User: The target is a RepL domain-containing plasmid replication protein from Alphaproteobacteria, possibly just one domain of it. The binder is a 67-residue minibinder.

Target sequence: MSRRKHPGKPHKRDRGQYVGLPYAMLRHPAFMALSSDAVRVLIQMHLGFHGMNNGQISFSTRQAMQCLQSGSERAKRALDQLQVTGFIVCHAQSSFTMKTKKAREWEITFRPMPNGPPSHLWKKNDGSISATDGSQYGTDE

Starting binder: QSLYQRFIEAAVKLMAVLRDIPSDREEAERAWRRFVDLPERLPPDPDGSTEIVVRVDERYRRAMRRQ

Structure prediction before any mutation:
């Protein structure tokens, strides 16, 4: 029987990985039109960005399923929305040096590429692409 | 407290909710709706360089590794 294995070890709070979202993007209609599932997946994918690995960020549909606590249909929908709207780009899979295929590798378009600035492909989206689910009225006031 | 500062605080709260893998879907959805309902007339960043930055808790990263 396995125990809880979270001993009370002190954490090094200063050296954690950072997620950075541009202010201009967060207020943009293209971002506001994303579903909450898509935004959750985007943030989780960003945790794998290390500054020099954009375009090579490993992130699987299974990781998206775990992130959303969902089946594969919701996870794929979230990834598809992020791709169609230009927030992420799927790069070619790595070679088959092992028997099993490796996870897809991704670019996050608002982060720098190793050799250049962010592409910002999401800026071409005015919030009207199919990922928009209509108005969200009836919020708390 | 300025409207800009309130937007920054709301974005930080949203990211905190959304990075937690076991977070309640309804809580995540509510946090997202509150964020989307913020005024669209917020002033732009003059340089366009401001980022909302959230640190990743070590416990959170460990949970992500359990696939």
């Amino acid at each position: 029987m396995s125990r809880r294995k979270h001993p009370g070890k002190p954490h090094k709070r200063d050296r954690g990985q950072y997620v950075g979202l541009p202010y201009a993007m967060l207020r943009h209609p293209a971002f506001m039109a994303l579903s909450s599932d898509a935004v959750r997946v985007l943030i989780q994918m960003h945790l794998g960005f290390h500054g020099m690995n954009n375009g090579q960020i490993s992130f699987s549909t299974r990781q998206a399923m775990q992130c959303l606590q969902s089946g594969s249909e919701r996870a794929k929908r979230a990834l598809d929305q992020l791709q169609v709207t230009g927030f992420i780009v799927c790069h070619a899979q790595s070679s088959f040096t092992m028997k099993t295929k490796k996870a897809r590798e991704w670019e996050i378009t608002f982060r720098p590429m190793p050799n250049g600035p962010p592409s910002h492909l999401w800026k071409k989206n005015d919030g009207s692409i199919s990922a928009t689910d209509g108005s969200q009225y009836g919020t708390d006031e | 407290q300025s409207l800009y500062q309130r937007f920054i605080e709301a974005a930080v709260k949203l990211m905190a909710v959304l990075r937690d893998i076991p977070s309640d879907r309804e809580e995540a959805e509510r946090a997202w709706r509150r964020f989307v309902d913020l005024p669209e007339r917020l002033p732009p960043d003059p340089d366009g360089s401001t980022e909302i930055v959230v640190r990743v808790d070590e416990r959170y990263r460990r949970a992500m590794r359990r696939q």

What is the site like?

Advisor: The target offers an exposed strand, Y18 to P22, beside a helical surface where hydrophobic L26, F31, M32, V39 and I43 lie among polar R27, S36, R40 and Q44. The binder pairs its own strand with the target's and lays its first two helices against the helical surface. All structures and outcomes here are model predictions, untested by experiment.

User: What happens with F7→L and E51→N in the binder?

Advisor: The variant is predicted to bind far more weakly than the starting design, our running best. F7, in helix 1, rests against target Y23, L26 and R27, while E51, on the strand, lies over target L21 and P22 and forms a salt bridge with R111. Leucine offers less surface, and asparagine is shorter and uncharged. Either loss could matter, but the variant has no reliable pose to inspect.

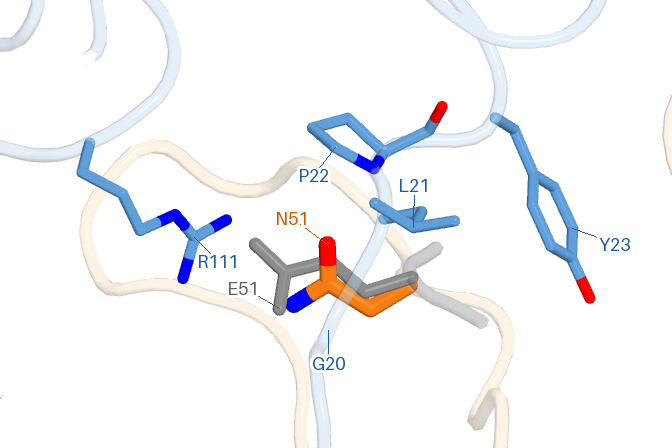
E51→N near target L21, P22 and R111, with the old side chain gray, the new one orange and target residues blue. Dashes in these pictures mark polar contacts in a single prediction; the description keeps to bonds found in a majority of the models.

User: And A28→E alone?

Advisor: It is predicted to be strongly deleterious, leaving no dependable placement for the binder. A28, in helix 2, sits against target R40. A glutamate might seem a natural partner for that arginine, but the spot probably has too little room.

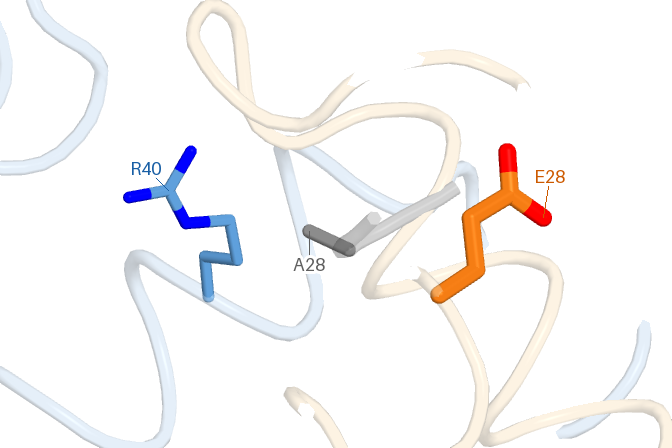
A28→E beside target R40, with the variant laid onto the earlier design's pose.

User: What about Y4→K, D45→E and V54→A?

Advisor: Predicted binding is much weaker, and the pose becomes uncertain. In the running best, Y4 in helix 1 and D45 in a loop both lean on target Y23, and V54 pairs its backbone with target V19. The changes remove an aromatic ring, lengthen an acid and shrink a good strand-forming residue. Their effects cannot be separated.

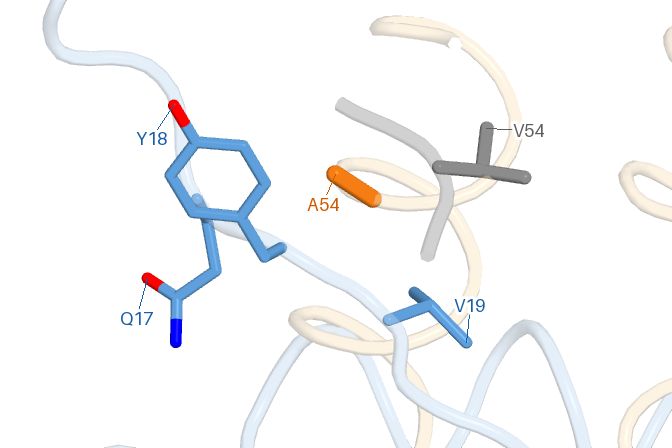
V54→A near target Q17, Y18 and V19, with the variant laid onto the earlier design's pose.

User: How do S23→A, R41→H and R66→S fare?

Advisor: Together they are predicted to be neutral, so the running best stands. The binder's loop residue S23 hydrogen-bonds to target R40, which alanine only grazes. Positions 41 and 66 have no lasting target contact before or after. The serine's bond seems dispensable, though added packing elsewhere, such as binder W32 on target S35, may compensate.

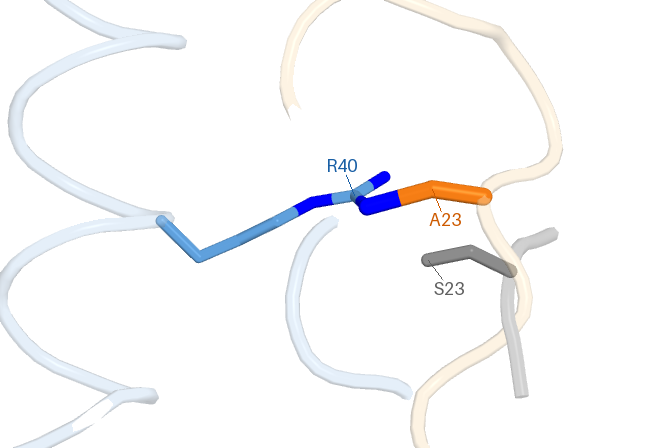
S23→A beside target R40.

User: What do L42→Y, P43→L and E51→D do?

Advisor: They are predicted to be highly deleterious, with no trustworthy pose. The backbones of binder loop residues L42 and P43 hydrogen-bond to target R27 and Y23, respectively. Adding a ring and removing proline's rigidity could reshape that loop. Aspartate keeps E51's charge but may fall short of target R111. Any of these could be responsible.

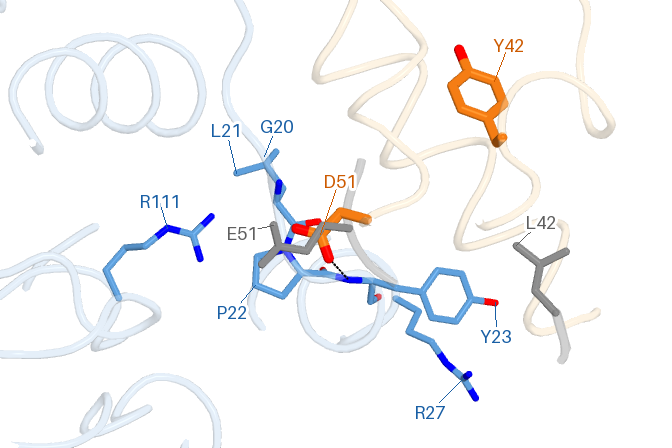
E51→D and L42→Y with target L21, P22, Y23, R27 and R111.

User: And R61→A?

Advisor: This change is predicted to be neutral and is not kept. Neither side chain at this helix 3 position engages the target steadily. Binder L18 loses its backbone hydrogen bond to target Q44, at no evident cost.

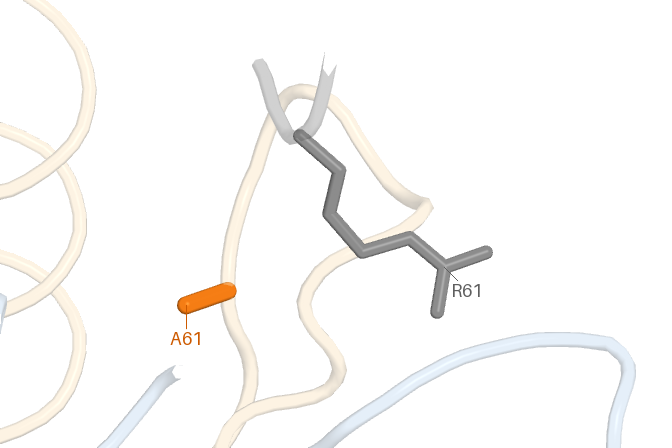
R61→A, with the old binder laid onto the new pose and no target residue close enough to draw.

User: What comes of R33→Y with R55→T?

Advisor: The pair is predicted to weaken binding greatly. R33, in helix 2, has no persistent target contact, while R55, on the strand, lies against target Y18. Threonine may cover that ring poorly, or tyrosine may disturb the binder itself. Without a reliable pose, the cause stays open.

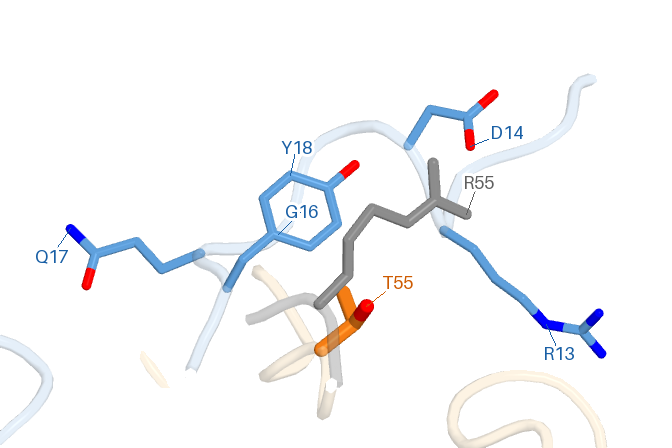
R55→T near target G16, Q17 and Y18.

User: How about E40→V, E51→L and E58→N?

Advisor: Much weaker binding is predicted, and the binder finds no convincing position. E40, in helix 2, only brushes target R27, and E58, in helix 3, makes no stable contact. Leucine at 51 cannot form the salt bridge to target R111. Every replacement of E51 so far accompanies a large loss, which suggests it matters, although other changes always come along.

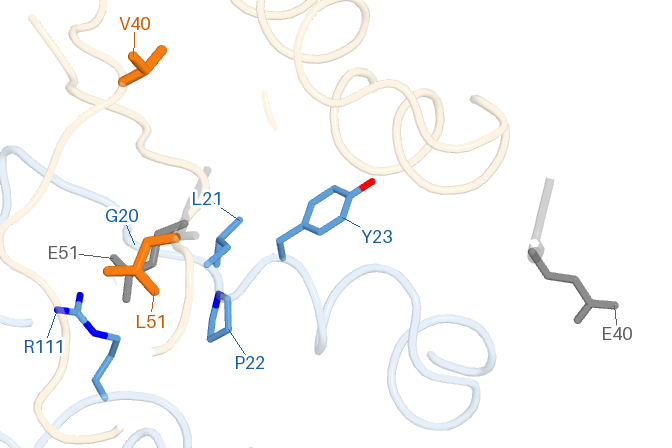
E51→L and E40→V, shown with target L21, P22, Y23 and R111.

User: What does Y4→L do by itself?

Advisor: It is predicted to be deleterious. Binder Y4 packs against target Y23, whereas leucine makes no steady contact. Further along helix 1, I8 loses target Y23 and M15 loses target L21. The tyrosine's reach probably helps seat this helix.

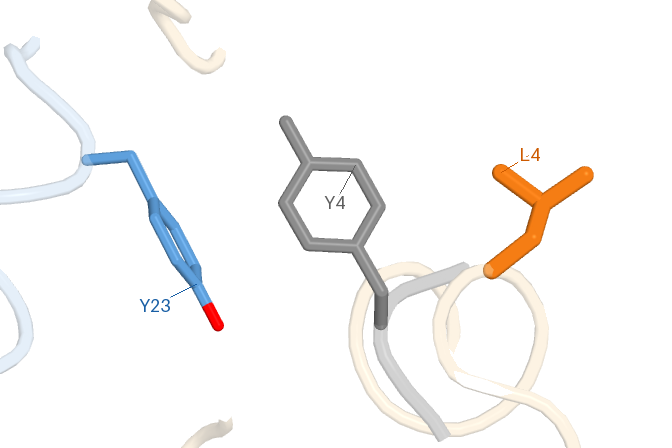
Y4→L beside target Y23.

User: And R25→A, P39→A and M64→R?

Advisor: This variant is predicted to bind more tightly and becomes the running best. R25, in helix 2, sits near the like charge of target R74. Alanine removes that pairing and just touches target R40. At 39, in the same helix, proline has no steady contact, while alanine lightly meets target L26, R27 and M32. Position 64, in helix 3, remains disengaged. Less repulsion and a more regular helix are plausible reasons, but no change is isolated.

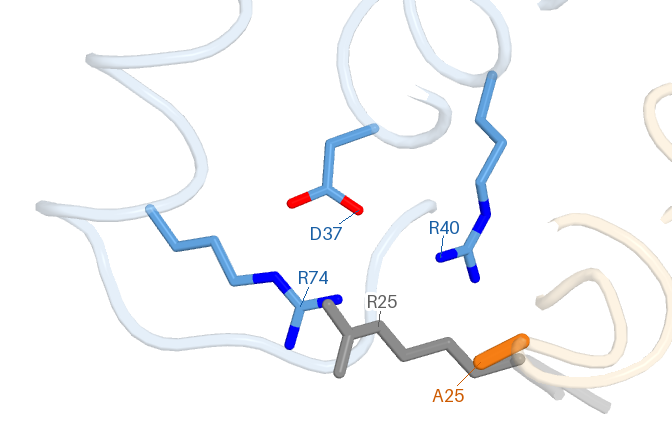
R25→A near target D37, R40 and R74.

User: On that design, what about A28→W, T50→Y and R59→H?

Advisor: The set is predicted to be strongly deleterious. Where binder A28 meets only target R40, tryptophan packs against S36, V39 and R40 and hydrogen-bonds to the S36 backbone. However, binder L18 loses target V39, and binder L18 and R19 lose their backbone bonds to target Q44. Position 50 keeps its contacts with target Y23, and 59 still has none. Crowding at 28 would fit the glutamate result too, though the other changes may contribute.

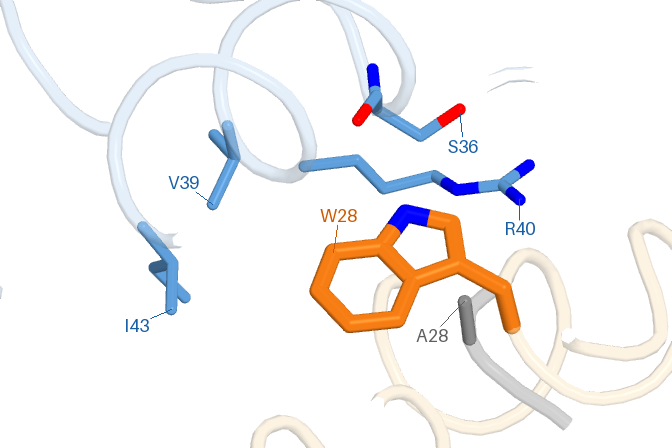
A28→W among target S36, V39, R40 and I43.

User: What is the effect of I52→V?

Advisor: Binding is predicted to be far weaker. Both residues at this strand position pair with the backbone of target L21 and pack against target L26, so the local contacts do not explain the drop. Elsewhere, binder L18, A28 and V56 lose their packing on target I43, R40 and Q17, respectively. Perhaps isoleucine's extra carbon helps set how the whole binder sits.

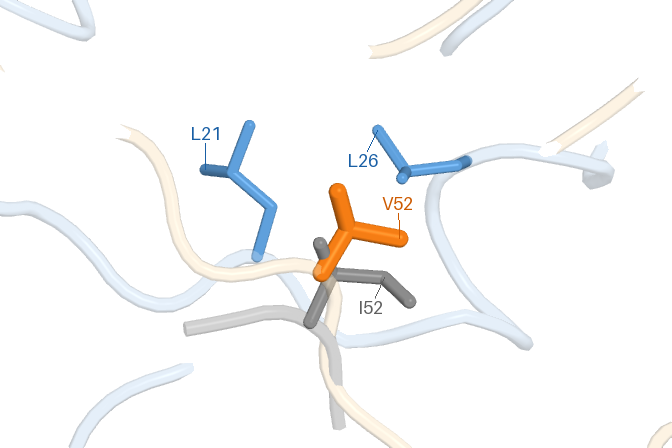
I52→V beside target L21 and L26.

User: And V54→I?

Advisor: The change is predicted to be beneficial, and it joins the running best. The strand's backbone pairing with target V19 is preserved, and no new contact accounts for the gain. Isoleucine keeps valine's strand-friendly branching and may fill the space more fully, which also fits the loss in the variant containing V54→A.

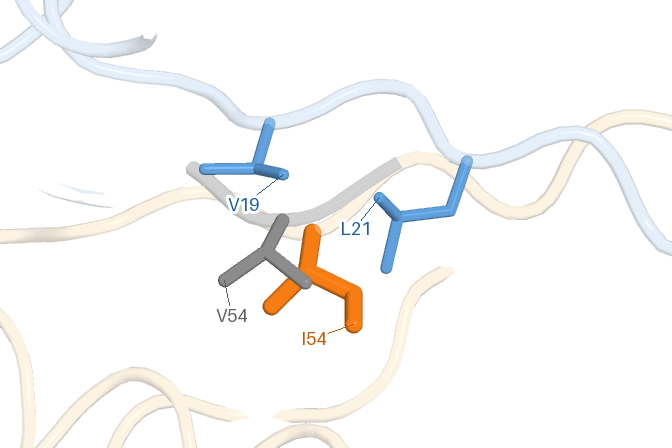
V54→I beside target V19 and L21.

User: How does F7→M with D20→H fare?

Advisor: It is predicted to bind more weakly. In the running best, binder F7 packs against target L26, whereas methionine merely skims target Y23. Loop position 20 has only slight contact with target Q44 either way. Losing the ring is the likelier cause, consistent with the F7→L variant, but neither tests it alone.

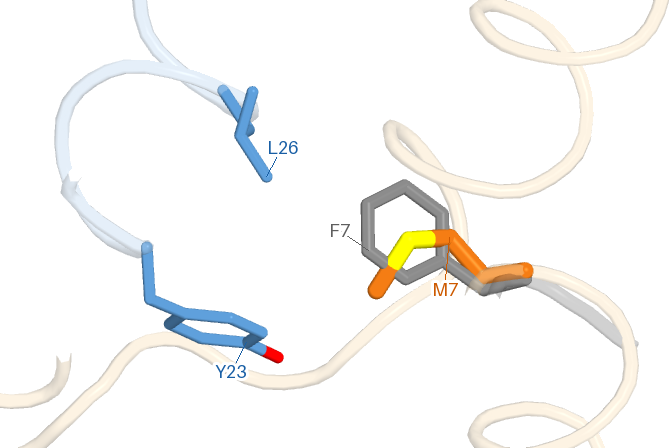
F7→M near target Y23 and L26.

User: What about F35→L and V36→E?

Advisor: These are predicted to be severely deleterious, and no reliable pose remains. Both lie in helix 2, with F35 against target L26 and F31, and V36 against target M32. Shrinking one and charging the other probably spoils the fit to this hydrophobic patch, in unknown shares.

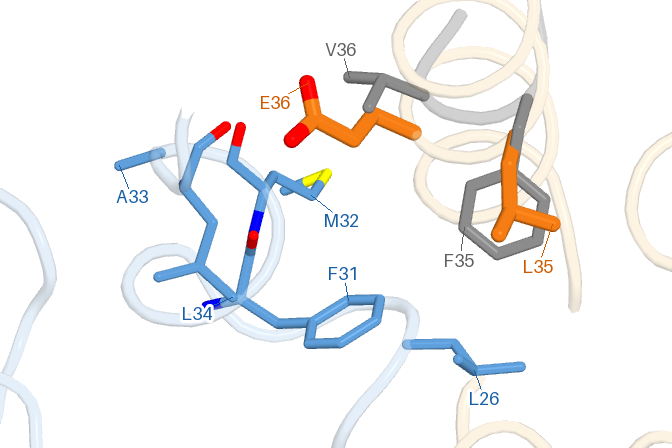
F35→L and V36→E near target L26, F31 and M32, with the variant laid onto the earlier design's pose.

User: And D24→T with R55→P?

Advisor: Tighter binding is predicted, making this the running best. By this stage binder R55 only grazes target R15, Q17 and Y18, whereas proline packs against Y18. Loop position 24 stays in faint contact with target R40. Binder R19 gains packing on target I43, and D20 gains a backbone bond to target R40, though binder I21 and A28 lose some packing. Proline may stiffen the strand's end and suit the ring in a way threonine at 55 does not, but D24→T could share the credit.

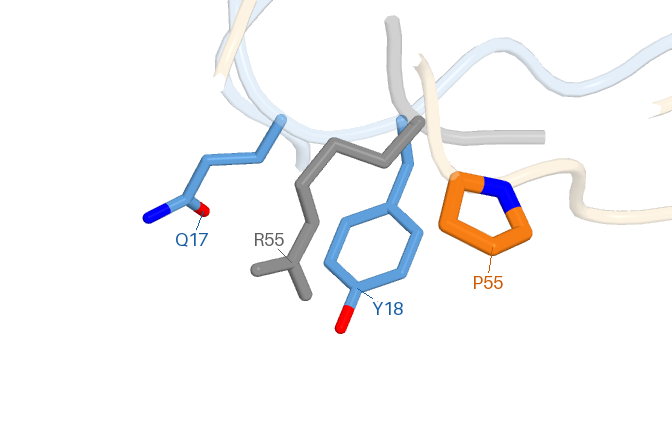
R55→P beside target Q17 and Y18, with the old binder laid onto the new pose.

User: What does W32→A do?

Advisor: It is predicted to be strongly deleterious. W32, in helix 2, spans target F31, M32, L34, S36 and V39 and hydrogen-bonds to the L34 backbone. Alanine gives all of that up and meets target R40 instead, while binder M15 and L18 lose packing on target L21 and V39. The indole appears to be an anchor, supplying both a broad surface and a hydrogen-bond donor.

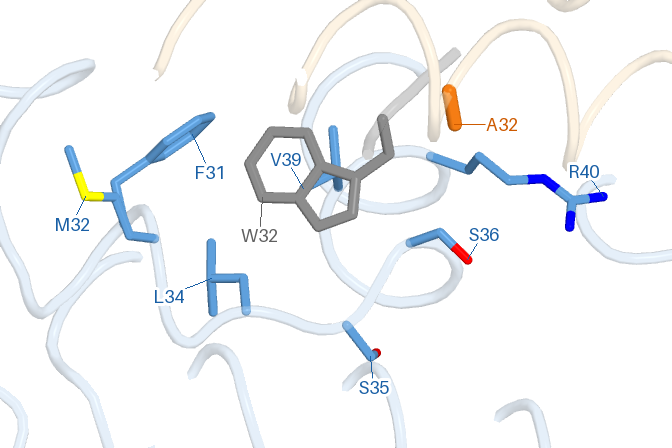
W32→A with target F31, M32, L34, S36, V39 and R40.

User: Which design is best overall?

Advisor: The one carrying D24→T, R25→A, P39→A, V54→I, R55→P and M64→R. It is predicted to bind far more tightly than the start, with a confidently modelled interface.

Final binder: QSLYQRFIEAAVKLMAVLRDIPSTAEEAERAWRRFVDLAERLPPDPDGSTEIVIPVDERYRRARRRQ

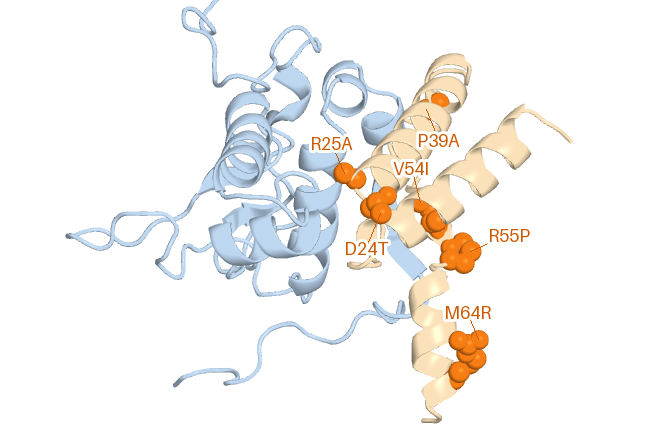
The final complex, with the target pale blue, the binder pale orange and side chains that differ from the start as orange spheres.

User: So what does this target want from a binder?

Advisor: The predictions favor backbone pairing along target Q17 to Y23, with isoleucine at binder positions 52 and 54. Less certainly, they favor proline at 55 against target Y18 and glutamate at 51 reaching target R111.

On the helical surface, they favor tryptophan at binder 32, with hydrophobic F35 and V36 covering target L26, F31 and M32. Binder M15 and L18 cover target I43 and its neighbors, though neither is varied. Aromatics at binder 4 and 7 seem to suit the region around target Y23.

The predictions argue against shrinking these hydrophobic side chains, enlarging binder A28 and, more tentatively, placing positive charge near target R74. Extra contacts at one position are no assurance of a gain when others are lost.